# Edits to a minibinder against 4-hydroxybenzoyl-CoA thioesterase

The target is a 4-hydroxybenzoyl-CoA thioesterase from an unclassified member of the Hyphomicrobiales, and the sequence used may represent one domain of the protein.

Target sequence: MPHMHTVTIAWGDCDEAGLVFYPTYFYWMDSSFNFWLHELSLSQRILRARFAAHTPLVDAGARFMSPARYDDRLVIETSVESWSARSFRVRHRGASEGRPVFEGHEVRIWGVLDEDGRLKAAPVPSAFREALA

The site comprises target residues W11, G12, D13, Y22, P23, T24, F26, Y27 and D30 in helices, and C14, D15, E16, F21 and L57 in loops. A 94-residue minibinder meets it through helix 1, helix 4 and the loops at its termini.

Starting binder sequence: GSLFLRLIFLEILLLKSEEEREEKLEEAMDEIVERYGVSHDEIASFIKRNFPELPYEIEVDEEGNEVVRPRGLESVFSALMFLVALNKFVKSRQ

Folding the sequences together gives this model.
């Protein structure tokens, strides 16, 4: 059910001290979600091509419990924490060899293009919800 | 090096408009060019190769260099992804 995304922390992920550069955690949360969709054959490309749909981010946040460093192995567990009619909340939990590093979230809407080409929130399809359940 | 990117990160969290965030990221790229003796071409090549989905345009300056212009940074998240890309570029040049 939950998606597991593993990162070996590279120098390019870090500041000069070898600690993860904070914006990188948000990059990893987004990456983990999109890799999960790809594994489900619901990649962003497929959502656009087959459903005229997008999952734009409308909120994100993180709480940091311990630092992560260059060469640490970080495992990120990704799942949908809750569903609303037109949006969903993604939970992320990152740990390095069992040590909690961060907890984060993303709120995304199910966005479809209208006849004017504008993105409008629409009900999350049951097929999408069931695939991520 | 990445100390100034940390300051830019903090500033971006306080900026209110996409235009301000775009401008701040352009300033960051100018500073990278100056600090590391690289060209805008090198930054552009890196971003096109590694982060093609970021929201940007490519302009050609008076000297013929490709310059990345961040565009459509409607959310703080898009600006943070640019910072991730720039930090990775800087670290690749050590």
């Amino acid at each position: 059910m939950p998606h597991m995304h593993t990162v070996t922390i590279a120098w390019g992920d870090c500041d000069e001290a070898g600690l993860v550069f904070y914006p990188t955690y948000f990059y990893w949360m987004d990456s983990s979600f999109n890799f999960w969709l790809h594994e489900l054959s619901l990649s962003q490309r497929i959502l656009r091509a087959r459903f005229a749909a997008h999952t734009p981010l409308v909120d994100a946040g993180a709480r940091f419990m311990s630092p992560a460093r260059y060469d640490d192995r970080l495992v990120i567990e990704t799942s949908v924490e809750s569903w609303s009619a037109r949006s969903f909340r993604v939970r992320h939990r990152g740990a390095s060899e069992g040590r909690p590093v961060f907890e984060g979230h993303e709120v995304r809407i199910w966005g479809v293009l209208d006849e004017d080409g504008r993105l409008k929130a629409a009900p999350v399809p049951s097929a999408f919800r069931e695939a991520l359940a | 090096g990445s100390l100034f990117l940390r300051l830019i990160f903090l500033e971006i969290l306080l900026l209110k408009s996409e235009e301000e965030r775009e401008e701040k990221l352009e300033e960051a790229m100018d500073e990278i060019v100056e600090r590391y003796g690289v060209s805008h071409d090198e930054i552009a090549s890196f971003i096109k190769r590694n982060f093609p989905e970021l929201p940007y345009e490519i302009e050609v300056d008076e000297e013929g260099n490709e310059v990345v212009r961040p565009r459509g940074l409607e959310s703080v998240f898009s600006a943070l992804m640019f910072l991730v890309a720039l930090n990775k570029f800087v670290k690749s040049r050590q």

All structures are computed, and every statement about binding is a prediction from a modeled interface, not a measurement. Each round applies edits chosen by a script to the parent sequence, meaning the best design up to that point.

## The polar end of helix 4

Round 1 tests K91L in binder helix 4, where the lysine lies against target W11 and G12 and hydrogen bonds to the backbone of C14 and D15. If this edit is made, binding is predicted to be far poorer, and the parent sequence stays. The variant has no reliable modeled position on the target, so its contacts are unknown. A leucine side chain cannot donate hydrogen bonds, which plausibly explains the loss.

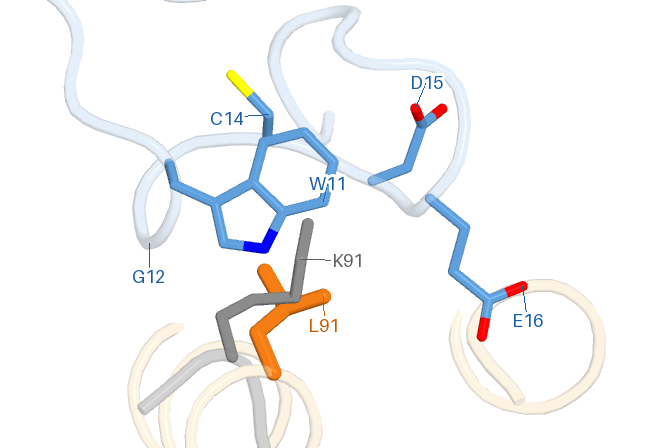
Binder edit K91L beside target W11, G12, C14 and D15, with the old side chain in gray, the new one in orange and target residues in blue. Here and below, any dashes link polar atoms that lie close in one sampled model; the description keeps to bonds found in a majority of the models.

Round 2 tests N87S/K91T, replacing the same lysine along with binder N87, which hydrogen bonds to the backbone of target G12 and C14 and rests against F21. The double mutant is expected to bind far less avidly than the parent sequence and is dropped. Its placement on the target is uncertain. Serine and threonine may be too short to reach the target backbone, although their effects cannot be separated.

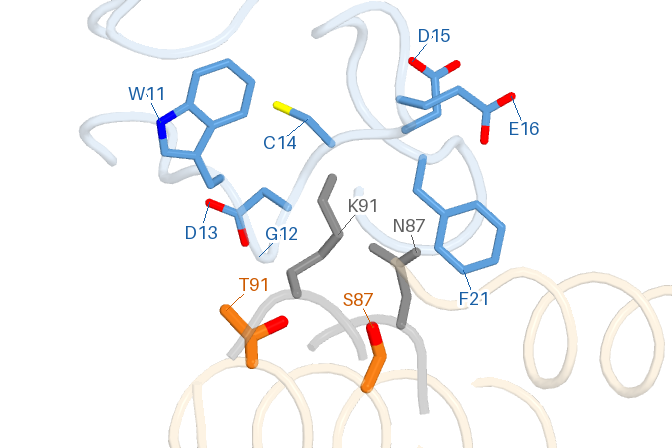
Binder edits N87S/K91T with target W11, G12, C14, D15 and F21.

Round 3 tests F9M/K88Y. Binder F9, in helix 1, sits against target Y22 and P23, while binder K88 touches target G12 and forms a salt bridge with D13. After these edits, the binder is predicted to bind much more loosely, and neither is kept. M9 retains the partners of F9, and Y88 contacts target G12, D13 and Y27, with a hydrogen bond to D13. Elsewhere, binder F77 loses target D30, and binder N87 loses its bond to target C14. Trading a salt bridge for a neutral hydrogen bond may be costly, but so may removing the ring at position 9.

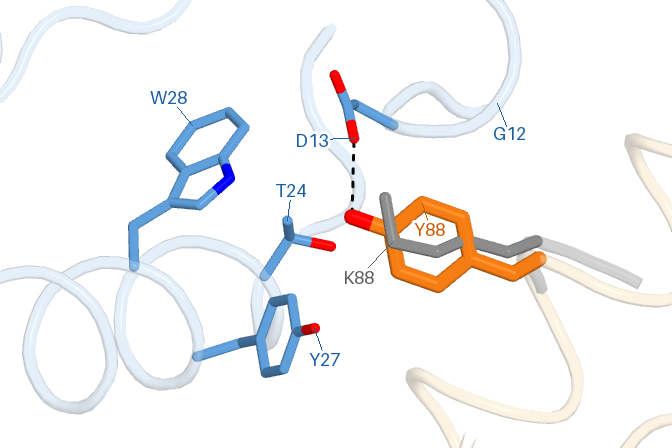
Binder edit K88Y with target G12, D13, T24, Y27 and W28.

## Helix 3 and the contact face of helix 4

Round 4 tests D41G in binder helix 3, where the aspartate has no persistent contact with the target. If D41G is made, predicted binding is comparable, and the parent sequence is retained. Glycine makes no lasting contact either, so the position probably lies too far from the interface to matter much.

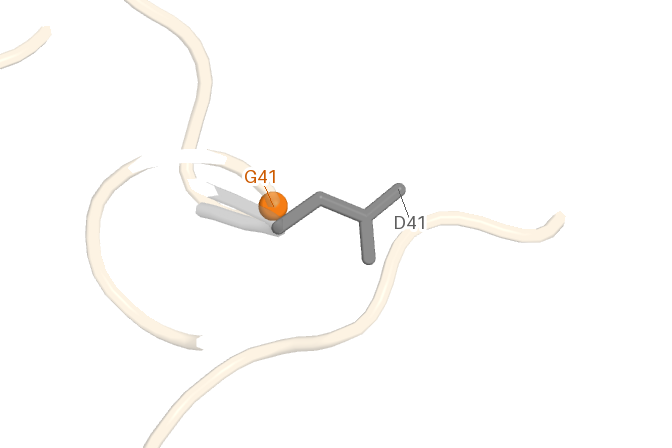
Binder edit D41G, with no target residue near enough to draw.

Round 5 tests K88S alone, replacing the binder lysine that meets target G12 and pairs with D13. The K88S mutant is expected to bind far less avidly than the parent sequence and is set aside. No dependable bound arrangement emerges. Because the edit stands alone, it suggests that the charge of K88, its reach or both are important.

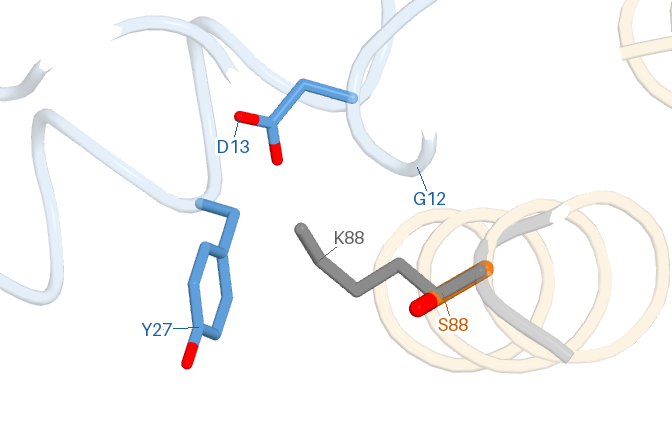
Binder edit K88S with target G12, D13 and Y27.

Round 6 tests V84Y/K88H, changing that lysine together with binder V84, which nestles against target P23 and Y27. After these edits, the binder is predicted to hold much more loosely, so both are discarded. The model cannot place the variant with confidence. Tyrosine may crowd a space suited to valine, and the shorter, mostly neutral histidine is unlikely to preserve the salt bridge. Either could account for the result.

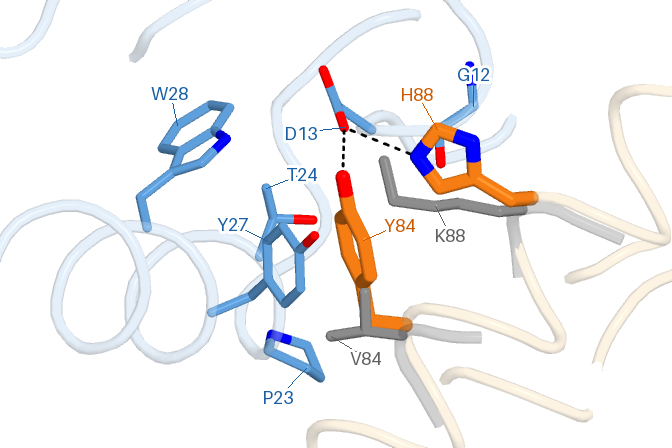
Binder edits V84Y/K88H with target G12, D13, P23 and Y27.

Round 7 tests N87L, replacing the binder asparagine that bonds to the backbone of target G12 and C14 next to F21. If N87L is made, binding is expected to be far poorer, and the edit is not adopted. The modeled complex is too uncertain to assign contacts. Leucine is close to asparagine in size but has no amide, which points to hydrogen bonding as the main contribution of N87.

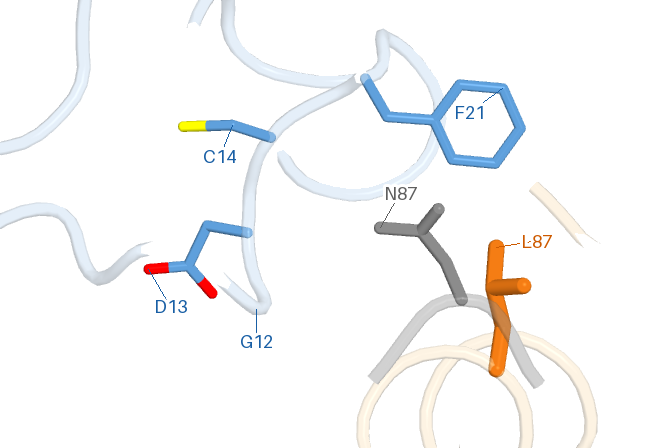
Binder edit N87L with target G12, D13, C14 and F21.

Round 8 tests M81L/N87H, changing the same asparagine and binder M81, which lies across target F26 and Y27. This mutant is predicted to bind far less avidly than the parent sequence, which remains in place. L81 contacts target Y27 and D30 but not F26, while H87 keeps the backbone bonds to target G12 and C14 and touches C14 and F21. Binder F77 gains target A60. However, binder L5 loses target F21, K91 loses its bond to target D15, and Q94 loses its bond to target W11. The larger histidine may displace its neighbors, or the branched leucine may shift how the helix sits.

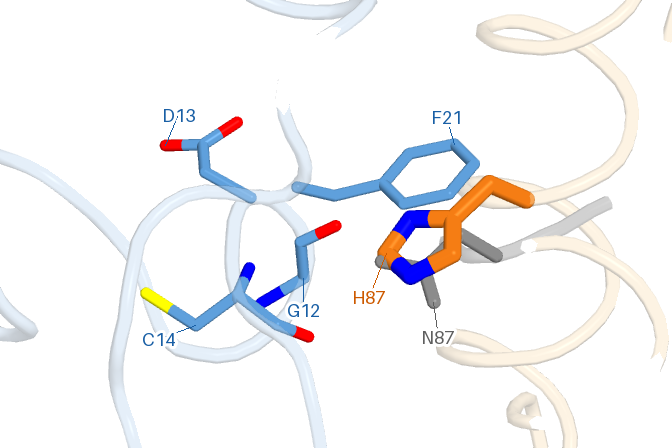
Binder edit N87H with target G12, D13, C14 and F21.

## The N-terminal loop and helices 1 and 4

Round 9 tests G1K at the binder's N-terminus, where the glycine backbone hydrogen bonds to target E16. After G1K, the binder is expected to bind about as before, and the edit is not carried forward. K1 only grazes target E16 and A17. The original hydrogen bond, at a probably mobile chain end, appears to contribute little.

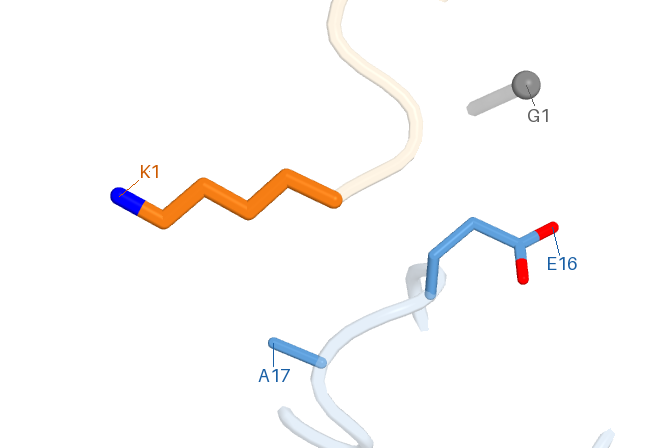
Binder edit G1K near target E16 and A17, with the old binder superimposed on the new pose.

Round 10 tests L3Y/N87L. Binder L3 is a loop residue with no stable target contact, whereas N87 engages target G12, C14 and F21. If both edits are made, predicted binding is far poorer, and the pair is rejected. The variant has no trustworthy placement. N87L alone gives a similar result in round 7, so the missing amide is a sufficient explanation and little can be inferred about L3Y.

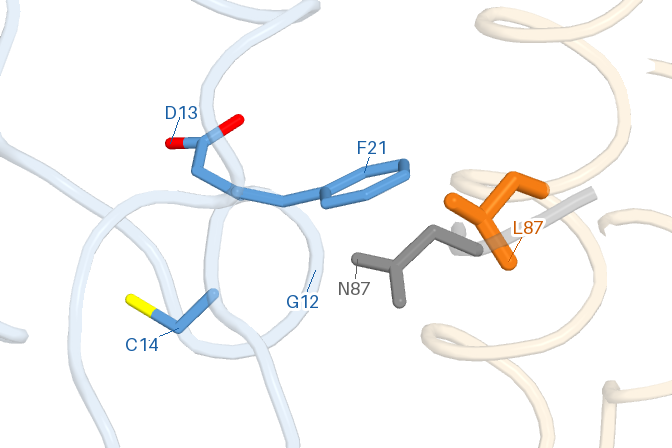
The N87L edit of the L3Y/N87L binder, with target G12, D13, C14 and F21.

Round 11 tests K88T, again at the binder lysine facing target G12 and D13. The K88T mutant is expected to bind much less avidly than the parent sequence and is not retained. Its contacts cannot be modeled reliably. Tyrosine, serine, histidine and threonine differ widely in size, but none offers a full positive charge, consistent with a need for the salt bridge to target D13.

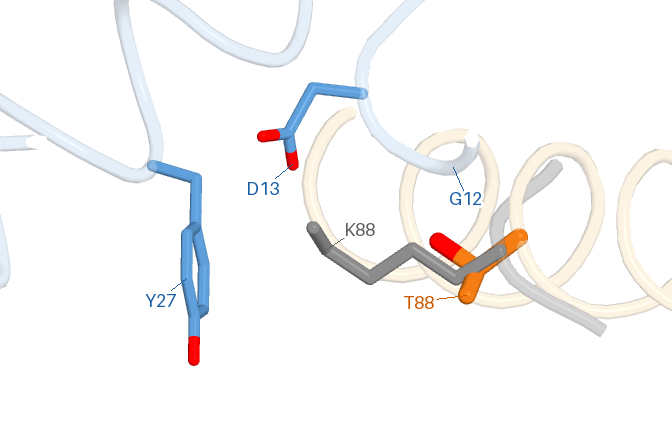
Binder edit K88T with target G12, D13 and Y27.

Round 12 tests L3Y/L14A. Neither binder leucine, L3 in the loop or L14 in helix 1, is in steady contact with the target. After these edits, the binder is predicted to bind more tightly, and L3Y/L14A becomes the parent sequence. Y3 just brushes target E16, and A14 makes no lasting contact. These contacts do not explain the gain, and neither edit can be credited alone.

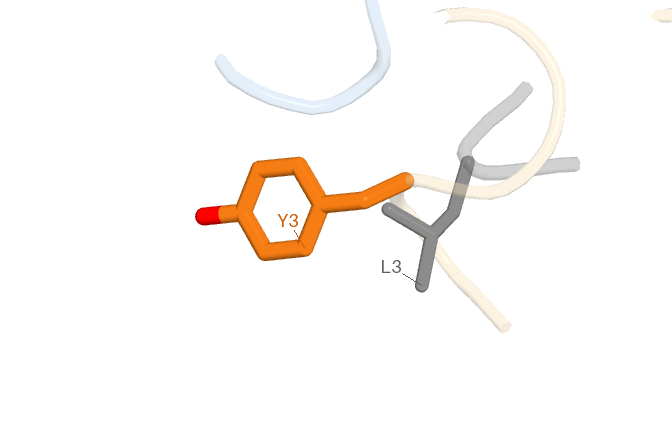
Binder edit L3Y, with no target residue within drawing distance.

Round 13 tests L83K in binder helix 4, where the leucine in the new parent sequence rests on target F21 and P23. If L83K is made, binding is predicted to be far poorer, so leucine stays. No credible bound position is found. The likely cause is the cost of burying a charge against nonpolar rings.

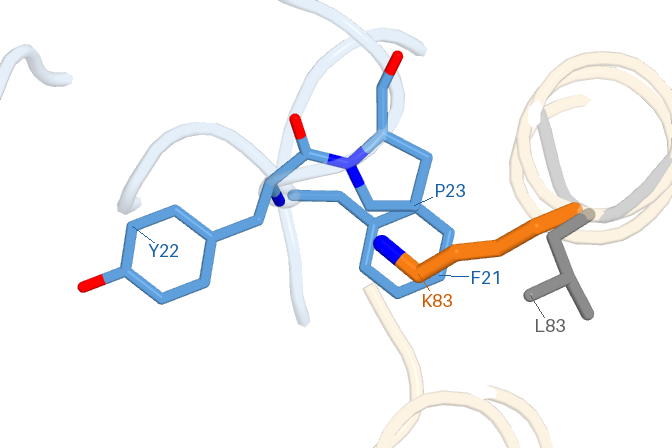
Binder edit L83K with target F21, Y22 and P23, the variant superimposed on the earlier design's pose.

Round 14 tests S2G in the binder's N-terminal loop, where the serine backbone hydrogen bonds to target E16. The S2G mutant is expected to bind much as the parent sequence does and is not taken forward. G2 has no persistent contact, but binder Y3 now settles against target E16. One contact may offset the other, or the hydrogen bond may simply matter little.

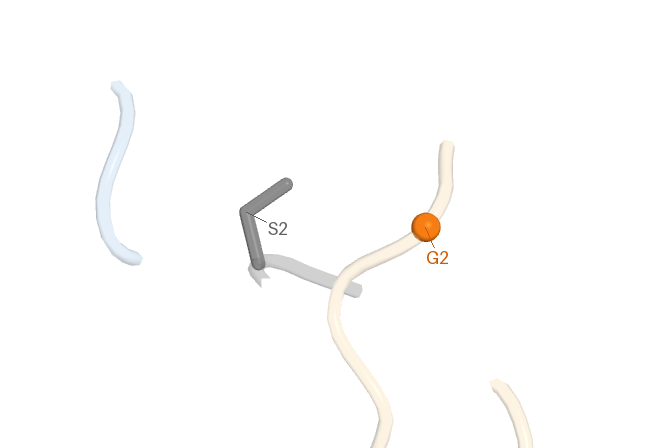
Binder edit S2G, with the old binder superimposed on the new pose and no target residue close enough to show.

## The contact face of helix 1

Round 15 tests R6H. Binder R6 forms a salt bridge with target D15 in the starting design, but in the current parent sequence it only skims target F21. After R6H, the binder is predicted to bind more tightly, and the edit joins the parent sequence. H6 lightly touches target F21 and Y22, while binder Y3 gains packing against target D15 and E16. Since histidine itself makes little contact, the benefit may be indirect, with the shorter side chain leaving room for Y3 to approach.

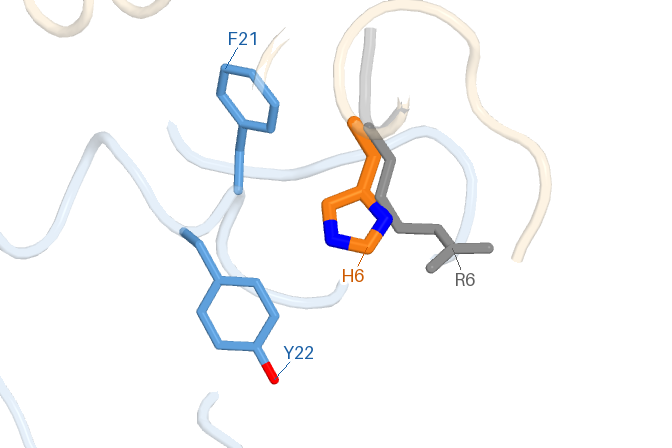
Binder edit R6H with target F21 and Y22.

Round 16 tests F9Y/D41S. Binder F9 lies against target Y22 and P23, and binder D41 still has no stable target partner. If these edits are made, binding is expected to be comparable, and the parent sequence is unchanged. Y9 keeps the same partners and S41 gains none. The preserved aromatic ring probably does the same work, with no evident benefit from the hydroxyl.

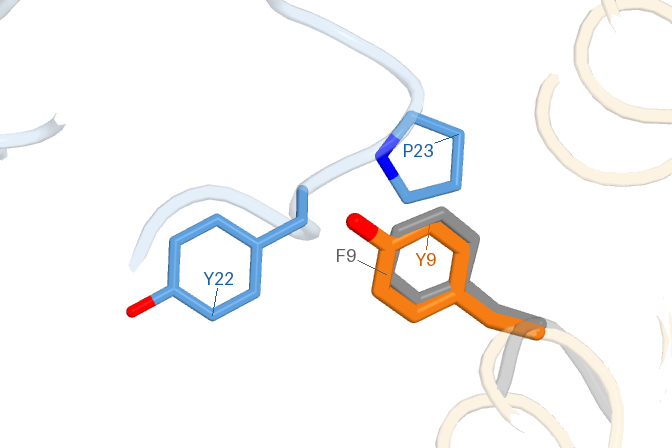
Binder edit F9Y with target Y22 and P23.

## The interface as a whole

The best design carries L3Y/R6H/L14A. It is predicted to bind better than the starting design, and its interface is modeled with confidence.

Final binder sequence: GSYFLHLIFLEILALKSEEEREEKLEEAMDEIVERYGVSHDEIASFIKRNFPELPYEIEVDEEGNEVVRPRGLESVFSALMFLVALNKFVKSRQ

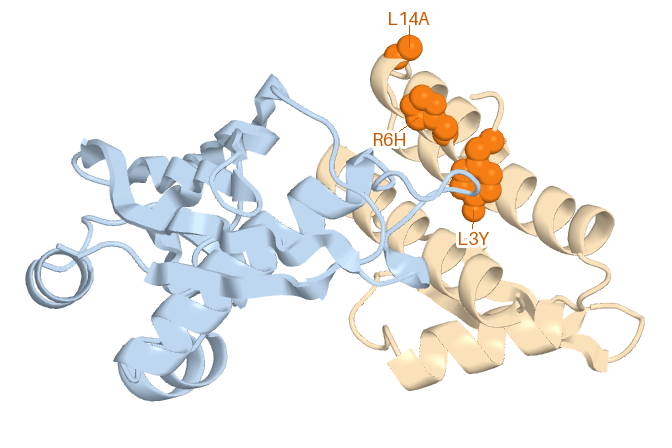
The final complex, with the target in pale blue, the binder in pale orange and the side chains changed by L3Y/R6H/L14A as orange spheres.

The predictions favor a binder whose helix 4 presents a nonpolar stretch followed by a polar one. Binder F77, L80, M81, L83 and V84 cover the patch formed by target F21, P23, F26, Y27 and L57. A positive charge at position 83 is strongly disfavored. M81L and V84Y appear only in unfavorable pairs, so their individual costs are unknown, and the roles of F77 and L80 rest on modeled contacts alone.

In the polar stretch, the predictions favor a compact amide at binder position 87 for the backbone of target G12 and C14, a long cationic side chain at 88 for target D13, and a long hydrogen bond donor at 91 for the backbone of target C14 and D15. Leucine at 87 or 91 and short neutral residues at 88 are the clearest choices to avoid.

The edge of the interface allows more variation. Binder positions 1, 2 and 41 tolerate the edits tried, and either phenylalanine or tyrosine serves at position 9. Here the predictions favor tyrosine at 3, lying against target D15 and E16, in combination with histidine at 6 and alanine at 14, while the contact face of helix 4 is left intact.